Designing a helical minibinder against a DUF86 domain-containing protein

The site on this DUF86 domain-containing protein posed a problem of mixed chemistry. A largely helical surface presented nonpolar side chains alongside amides and charges, so a binder had to cover the greasy parts without stranding polar groups away from water or a partner. All structures and outcomes here came from prediction, and no binding was measured.

Target sequence: MRSEQERLDDILQAIIRIKQYTAKHIFERDKLTQDGILYQLLIIGEAVRSLPSDFREKYAYIPWTSIIGMRNILIHEYFAINIEIVWGVVAQKLPELSDNIKKILKQIS

Starting binder sequence: MDEERLRRELEDYEAFAAWFFSGVSVSSGGEESRRLARQRRSLIRNLRELQRKYRRALIRRRRRR

A model of the two together, with the target as the first chain:
């Protein structure tokens, strides 16, 4: 579906922007960069949440529920993700997600 | 209600933590290894605090009718 492809493209673009932010500076010291990264993580979670449930079931090897959980945590100030955890997501989880999204896009194109 | 909201937050945190810890690399004692340890402790602390709040909310609800 074109709508699903657009949501997947949104995820990839957000990851690209995060990589650009982190390539320029140590994000731990720059509040503006930190806010930009947090905003892009919210974009990723929202794009995932907008995908149909049967689409997510077809590609269940991607941790869709966990990514939605991240978005919900980021929205709720009570349990905000601290900067150390944000770095872990950016460094350890987003590259794997990007690779998997790219594979799906090749399959549906 | 407080207990329903806390349960959903706990579920979200559990799902995120499972993903965050999946595929954790076995590395030396470098800066990345120390950062991963801090991240792990932070997540576990937050999860335990949320569990305590949820338990307290259940107890308070049982005392009210």
């Amino acid at each position: 579906m074109r709508s699903e492809q657009e949501r997947l493209d949104d995820i990839l673009q957000a990851i690209i922007r995060i990589k650009q932010y982190t390539a320029k500076h140590i994000f731990e010291r720059d509040k503006l960069t930190q806010d930009g990264i947090l905003y892009q993580l919210l974009i990723i979670g929202e794009a995932v949440r907008s995908l149909p449930s049967d689409f997510r079931e077809k590609y269940a090897y991607i941790p869709w529920t966990s990514i939605i959980g991240m978005r919900n945590i980021l929205i709720h100030e009570y349990f905000a993700i601290n900067i150390e955890i944000v770095w872990g997501v950016v460094a350890q989880k987003l590259p794997e997600l990007s690779d998997n999204i790219k594979k799906i896009l090749k399959q549906i194109s | 209600m407080d207990e329903e909201r806390l349960r959903r937050e706990l579920e979200d945190y559990e799902a995120f933590a499972a993903w965050f810890f999946s595929g954790v690399s076995v590395s030396s004692g470098g800066e990345e290894s120390r950062r991963l340890a801090r991240q792990r402790r932070s997540l576990i602390r937050n999860l335990r605090e949320l569990q305590r709040k949820y338990r307290r909310a259940l107890i308070r609800r049982r005392r009210r009718r």

The binder's first helix laid F16, W19 and F20 across a patch including target M70, I85 and V89, while binder D12 hydrogen-bonded to target N72. From the second helix, R35 and R38 formed salt bridges with target E84. Each step was made on the best design so far, the current lead, and compared with it.

The first step made L6->V and W19->Q, and predicted binding was severely impaired. W19 had rested against target P63, S66, I67 and K93, with a backbone hydrogen bond to K93, whereas L6 had no stable contact. The variant could not be placed reliably on the target. Losing the broad indole ring was a plausible cause, although valine also suits helices less well than leucine. Both changes were dropped.

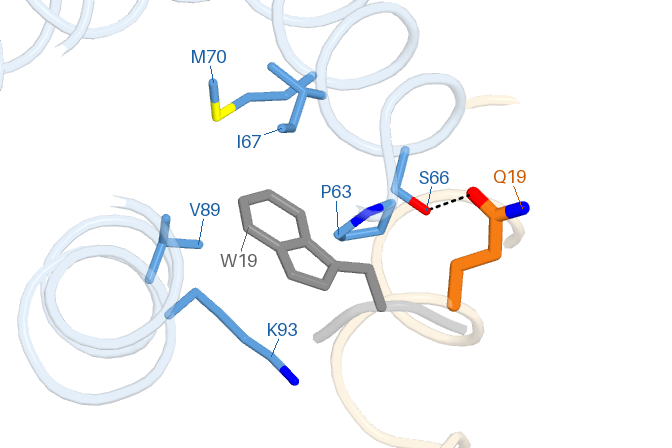
W19->Q near target P63, S66, I67 and K93, with the old side chain gray, the new one orange and target residues blue. The close-ups each come from a single predicted structure, whose polar contacts are dashed; the discussion ignores those that don't recur across predictions.

With F16->L and R35->K, modelled binding appeared diminished. F16 had reached target M70, I73, I81, I85 and V89, but leucine kept only I73, and binder F20 lost I85 and V89. Lysine retained the salt bridge to target E28 but gave up E84 and W87. New contacts, including binder Y13 with target E77, did not compensate. Either the smaller hydrophobe or the loss of arginine's broad charged group could have been responsible, and neither change was kept.

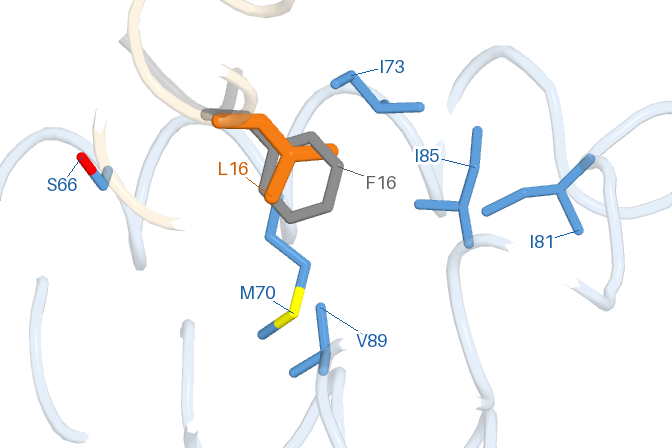
F16->L beside target M70, I73, I81, I85 and V89.

S22->H with S42->R was a predicted setback for binding. S22, in the binder's loop, had made a backbone hydrogen bond to target K93, and S42, in the second helix, had hydrogen-bonded to target N82. No dependable binding geometry emerged. Both replacements added bulk, but whether crowding or charge mattered was unresolved, and the lead stood.

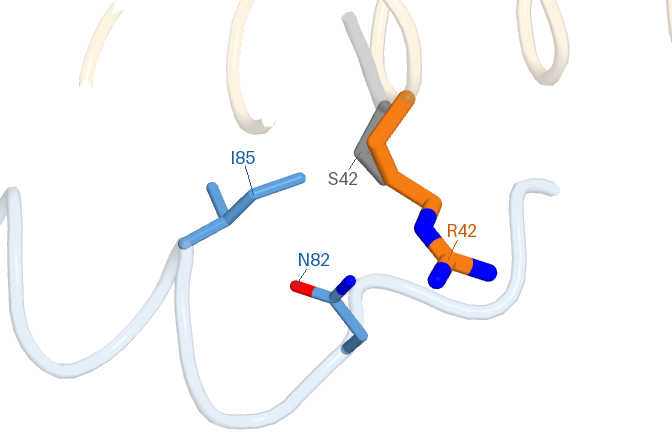
S42->R next to target N82 and I85.

Under Y13->F, predicted binding was essentially preserved. Either ring lay against target I73, suggesting that the hydroxyl contributed little. The salt bridge from binder R38 to target E84 disappeared without evident cost. The lead kept its tyrosine.

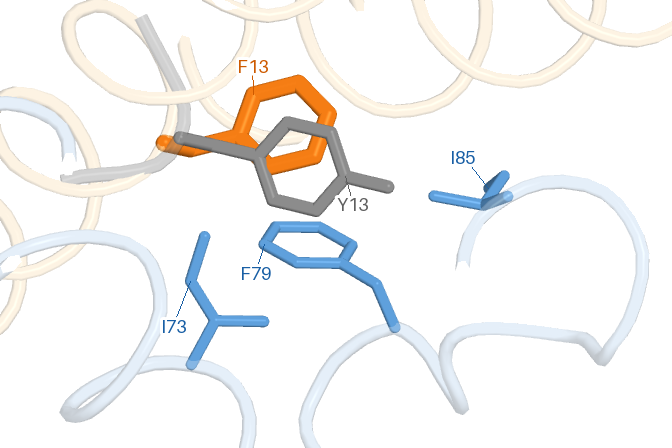
Y13->F with target I73, F79 and I85.

In the presence of L36->I and S42->L, computed binding appeared enhanced. Binder L36 had only grazed target Q92, and isoleucine settled against it. At position 42, leucine traded the hydrogen bond to target N82 for packing against N82 and I85, plausibly extending the nonpolar interface. The gain could not be divided between the changes, and both entered the current lead.

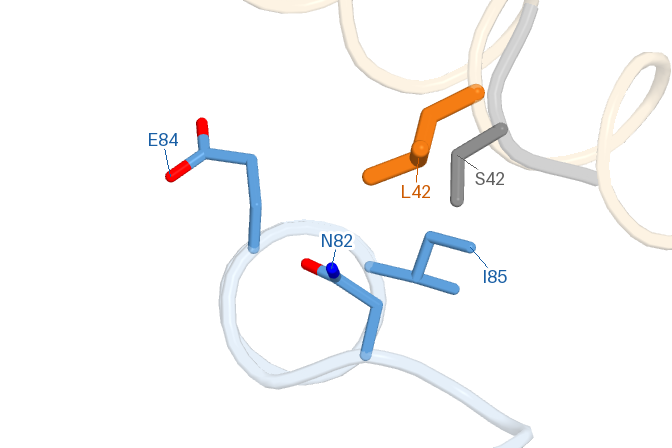
S42->L alongside target N82, E84 and I85.

Introduced next, Q39->T and L43->K were a major setback for predicted binding. Q39 had hydrogen-bonded to target E84, including its backbone, while the shorter threonine merely touched it. Lysine still met target I85 but brought a charge to a nonpolar neighborhood. Further losses included the salt bridge from binder R35 to E84 and the contact of binder L42 with I85. Either change could have unsettled this helix, and both were discarded.

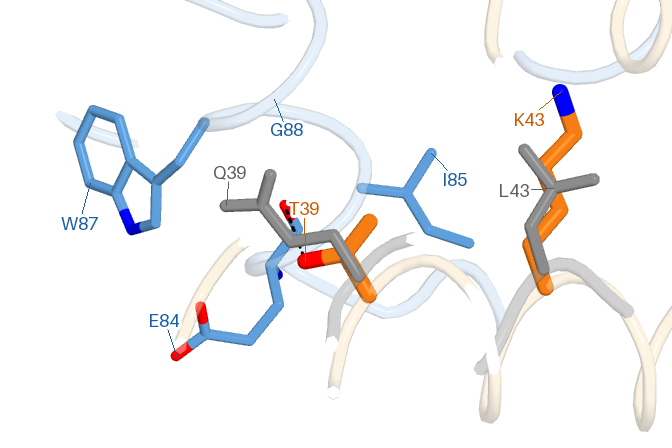
Q39->T and L43->K facing target E84, I85, W87 and G88.

Expected binding under D12->N and A15->F was greatly impaired. D12 had sat against target G69 and hydrogen-bonded to N72, and A15 had nestled against target T65 with a backbone hydrogen bond to S66. The variant's position on the target was uncertain. A phenyl ring may not have fitted where the helices ran close, although the loss of aspartate's charge could also have mattered. The lead was unchanged.

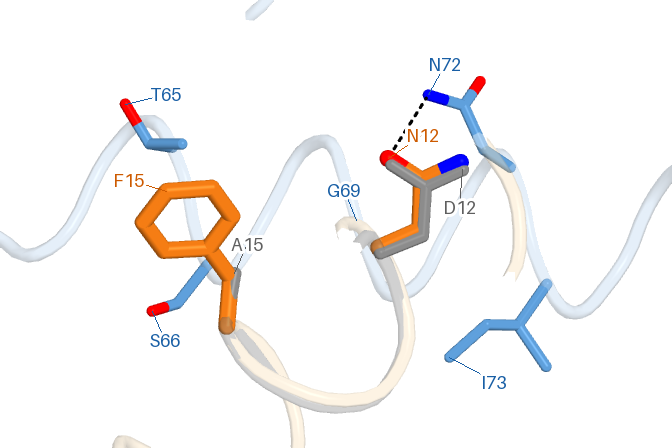
D12->N and A15->F near target T65, S66, G69 and N72.

With S25->E and N46->D, binding appeared stronger in the prediction. Binder loop position 25 had no lasting target contact before or after. N46, in the second helix, had brushed target N82 and I85, and aspartate brushed only I85. These contacts did not explain the gain, though added negative charge might have helped balance an arginine-rich binder. Both changes joined the current lead.

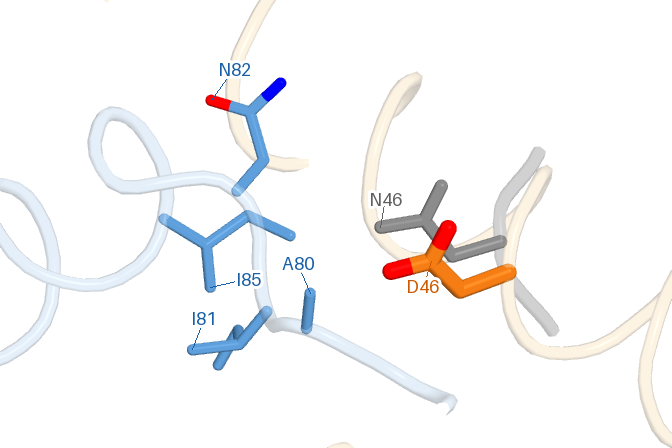
N46->D near target A80, I81, N82 and I85.

Y13->K with L43->M was about neutral for predicted binding. Lysine still lay against target I73 and added a salt bridge to E77, while methionine maintained the contact with target I85. Binder F20 lost its backbone hydrogen bond to target K93. Both positions seemed to have some latitude, though opposing effects could have cancelled. Neither change was adopted.

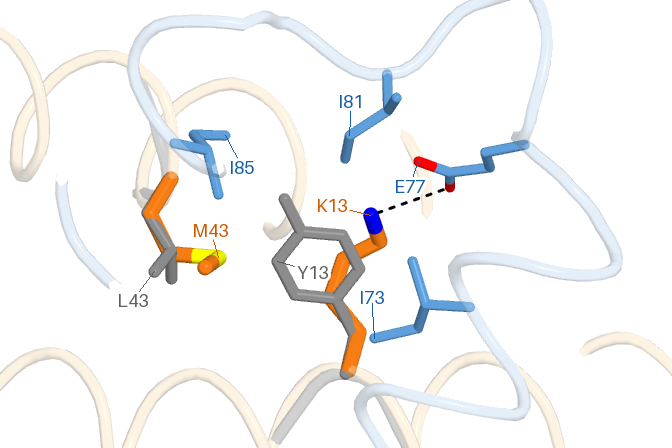
Y13->K and L43->M with target I73, E77, I81 and I85.

Under D12->T and S22->F, modelled binding was badly impaired. The original residues had hydrogen-bonded to target N72 and K93 respectively, and the variant found no convincing placement. Threonine removed a carboxylate and branched close to the helix backbone, while phenylalanine again put a ring in the loop. Either might have been costly, and both were rejected.

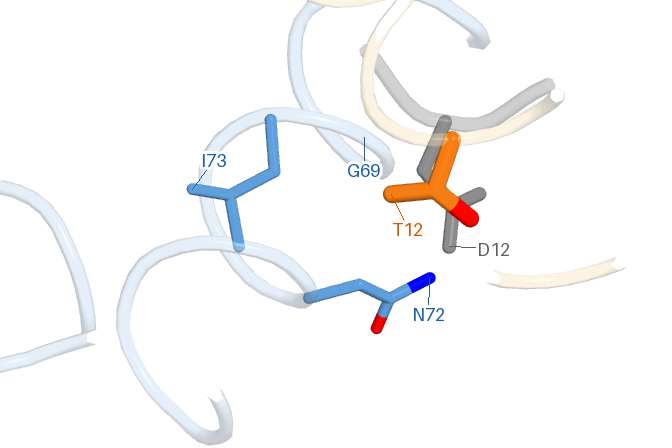
D12->T beside target G69, N72 and I73.

In the presence of D12->Q and A15->Q, predicted binding appeared sharply diminished. The compact originals had fitted against target G69 and T65, and with glutamines there was no trustworthy complex to inspect. Longer side chains may have held the helices apart despite their capacity for hydrogen bonding. The lead remained as it was.

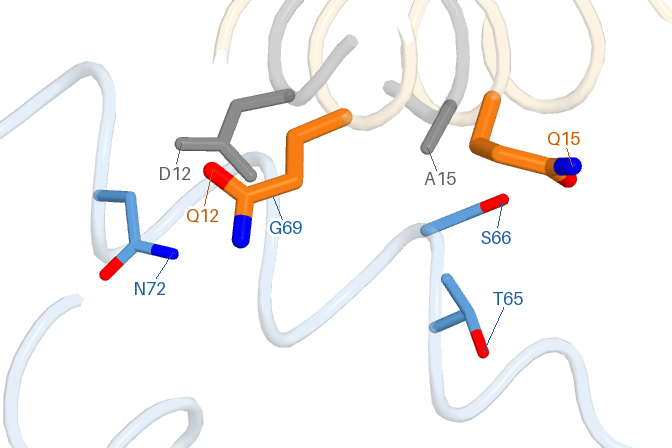
D12->Q and A15->Q facing target T65, S66, G69 and N72.

Together, A15->E and L50->N were a large setback for computed binding. Glutamate kept alanine's contacts and added hydrogen bonds to target T65 and S66, while position 50 in the second helix lost a marginal contact with target F79. Elsewhere, binder W19 lost target V89, binder R35 its salt bridge to E28, and binder L42 its hold on I85. The glutamate may have shifted the binder, or asparagine may have weakened its helix. The extra hydrogen bonds did not rescue the pair, which was dropped.

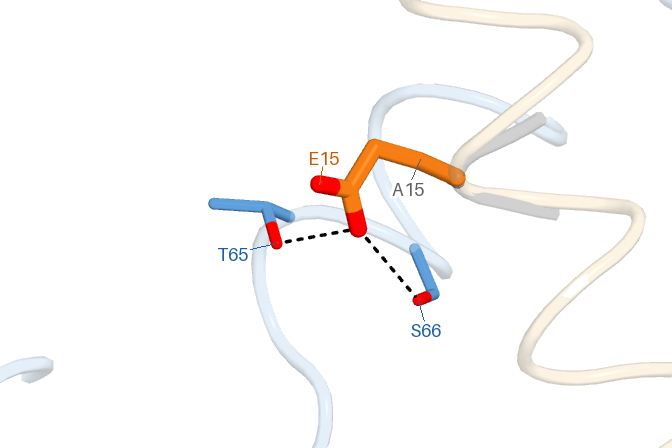
A15->E against target T65 and S66.

Predicted binding under R35->Y and I36->L was heavily impaired. R35 had bridged target E28 and E84, I36 had rested on target Q92, and the variant could not be positioned with confidence. Since the starting design had accommodated L36, removing the positive charge was the likelier cause, though it was not isolated. Neither change was retained.

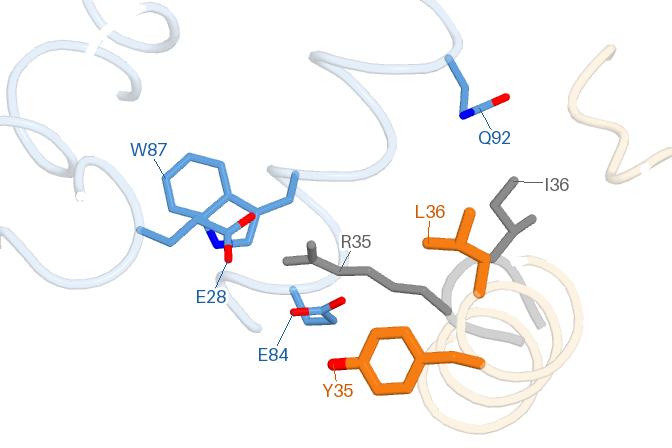
R35->Y and I36->L, laid onto the earlier design's pose, with target E28, E84, W87 and Q92.

With L6->F and F21->Y, modelled binding appeared much diminished. Neither first-helix residue had touched the target consistently, so contacts could not explain why the variant lacked a reliable placement. The binder's own folding may have been disturbed, which was also a reason not to blame the first step on W19->Q alone. The lead stood.

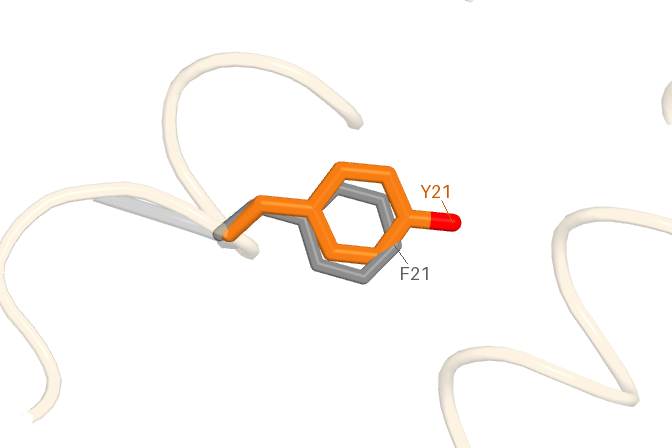
F21->Y, with no target residue close enough to be drawn.

D12->E with R35->I was a severe setback for predicted binding. Glutamate kept the hydrogen bond to target N72 but lay against T65 and I68 instead of G69. Isoleucine made no sustained contact, forfeiting the salt bridges to target E28 and E84. Binder W19 lost target M70 and V89, and binder Q39 lost a hydrogen bond to E84, despite some gains elsewhere. Both the lost charge pairing and the longer acid were plausible causes, and the pair was discarded.

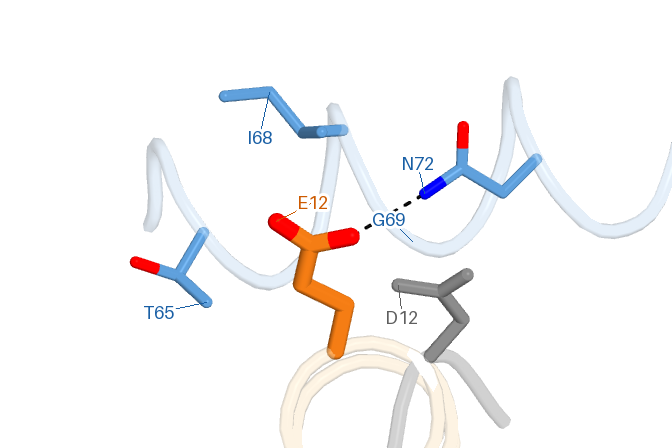
D12->E near target T65, I68, G69 and N72.

Under L43->V, predicted binding was improved. Valine touched target I85 as leucine had, and binder W19 lost its contact with target V89, so the contacts offered no clear explanation. A smaller hydrophobe may have let the second helix sit more comfortably. Made alone, this change could be credited with the gain, and it was kept.

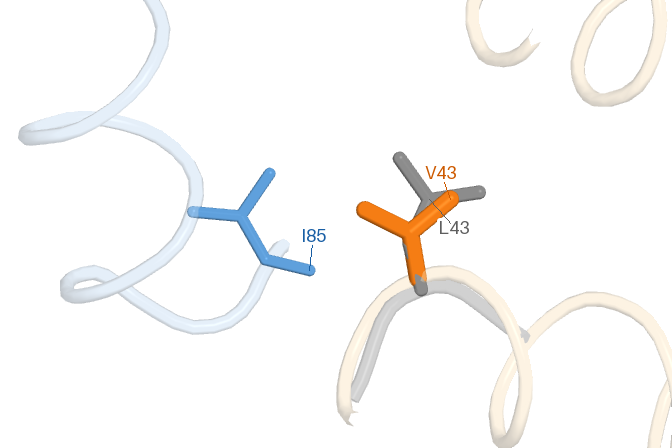
L43->V against target I85.

That design was the best overall. It carried S25->E, L36->I, S42->L, L43->V and N46->D, had a confidently modelled interface, and was predicted to bind far better than the start.

Final binder sequence: MDEERLRRELEDYEAFAAWFFSGVEVSSGGEESRRIARQRRLVIRDLRELQRKYRRALIRRRRRR

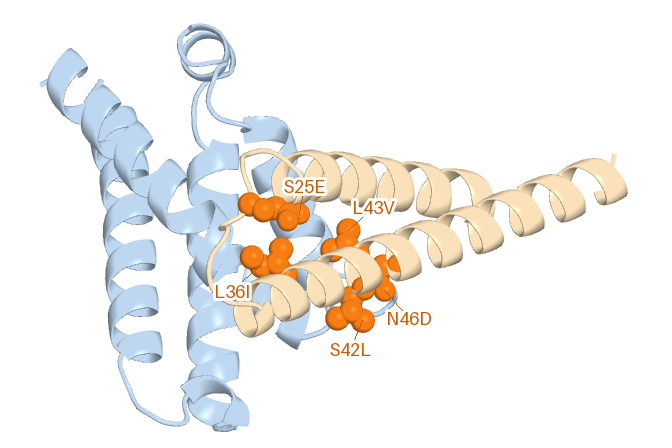
The whole final complex, with the target pale blue, the binder pale orange and the side chains that differ from the start as orange spheres.

The predictions favored a binder with aromatic F16, W19 and F20 covering the target's nonpolar patch from P63 and M70 to I85 and V89, supported by aliphatic L42 and compact V43 at I85 and by I36 at Q92. Around that core, they favored arginine at binder position 35 between target E28 and E84, glutamine at 39 to hydrogen-bond with E84, aspartate at 12 facing N72, and small residues at 15 and 22. Position 13 was more forgiving, and acids at 25 and 46 helped as a pair. They argued against replacing D12 or R35, enlarging A15 or S22, shrinking the central aromatics, putting lysine at 43, or assuming that noncontacting residues such as L6 and F21 were free to vary. Each of those cautions rested on paired changes, so the individual culprits remained inferences.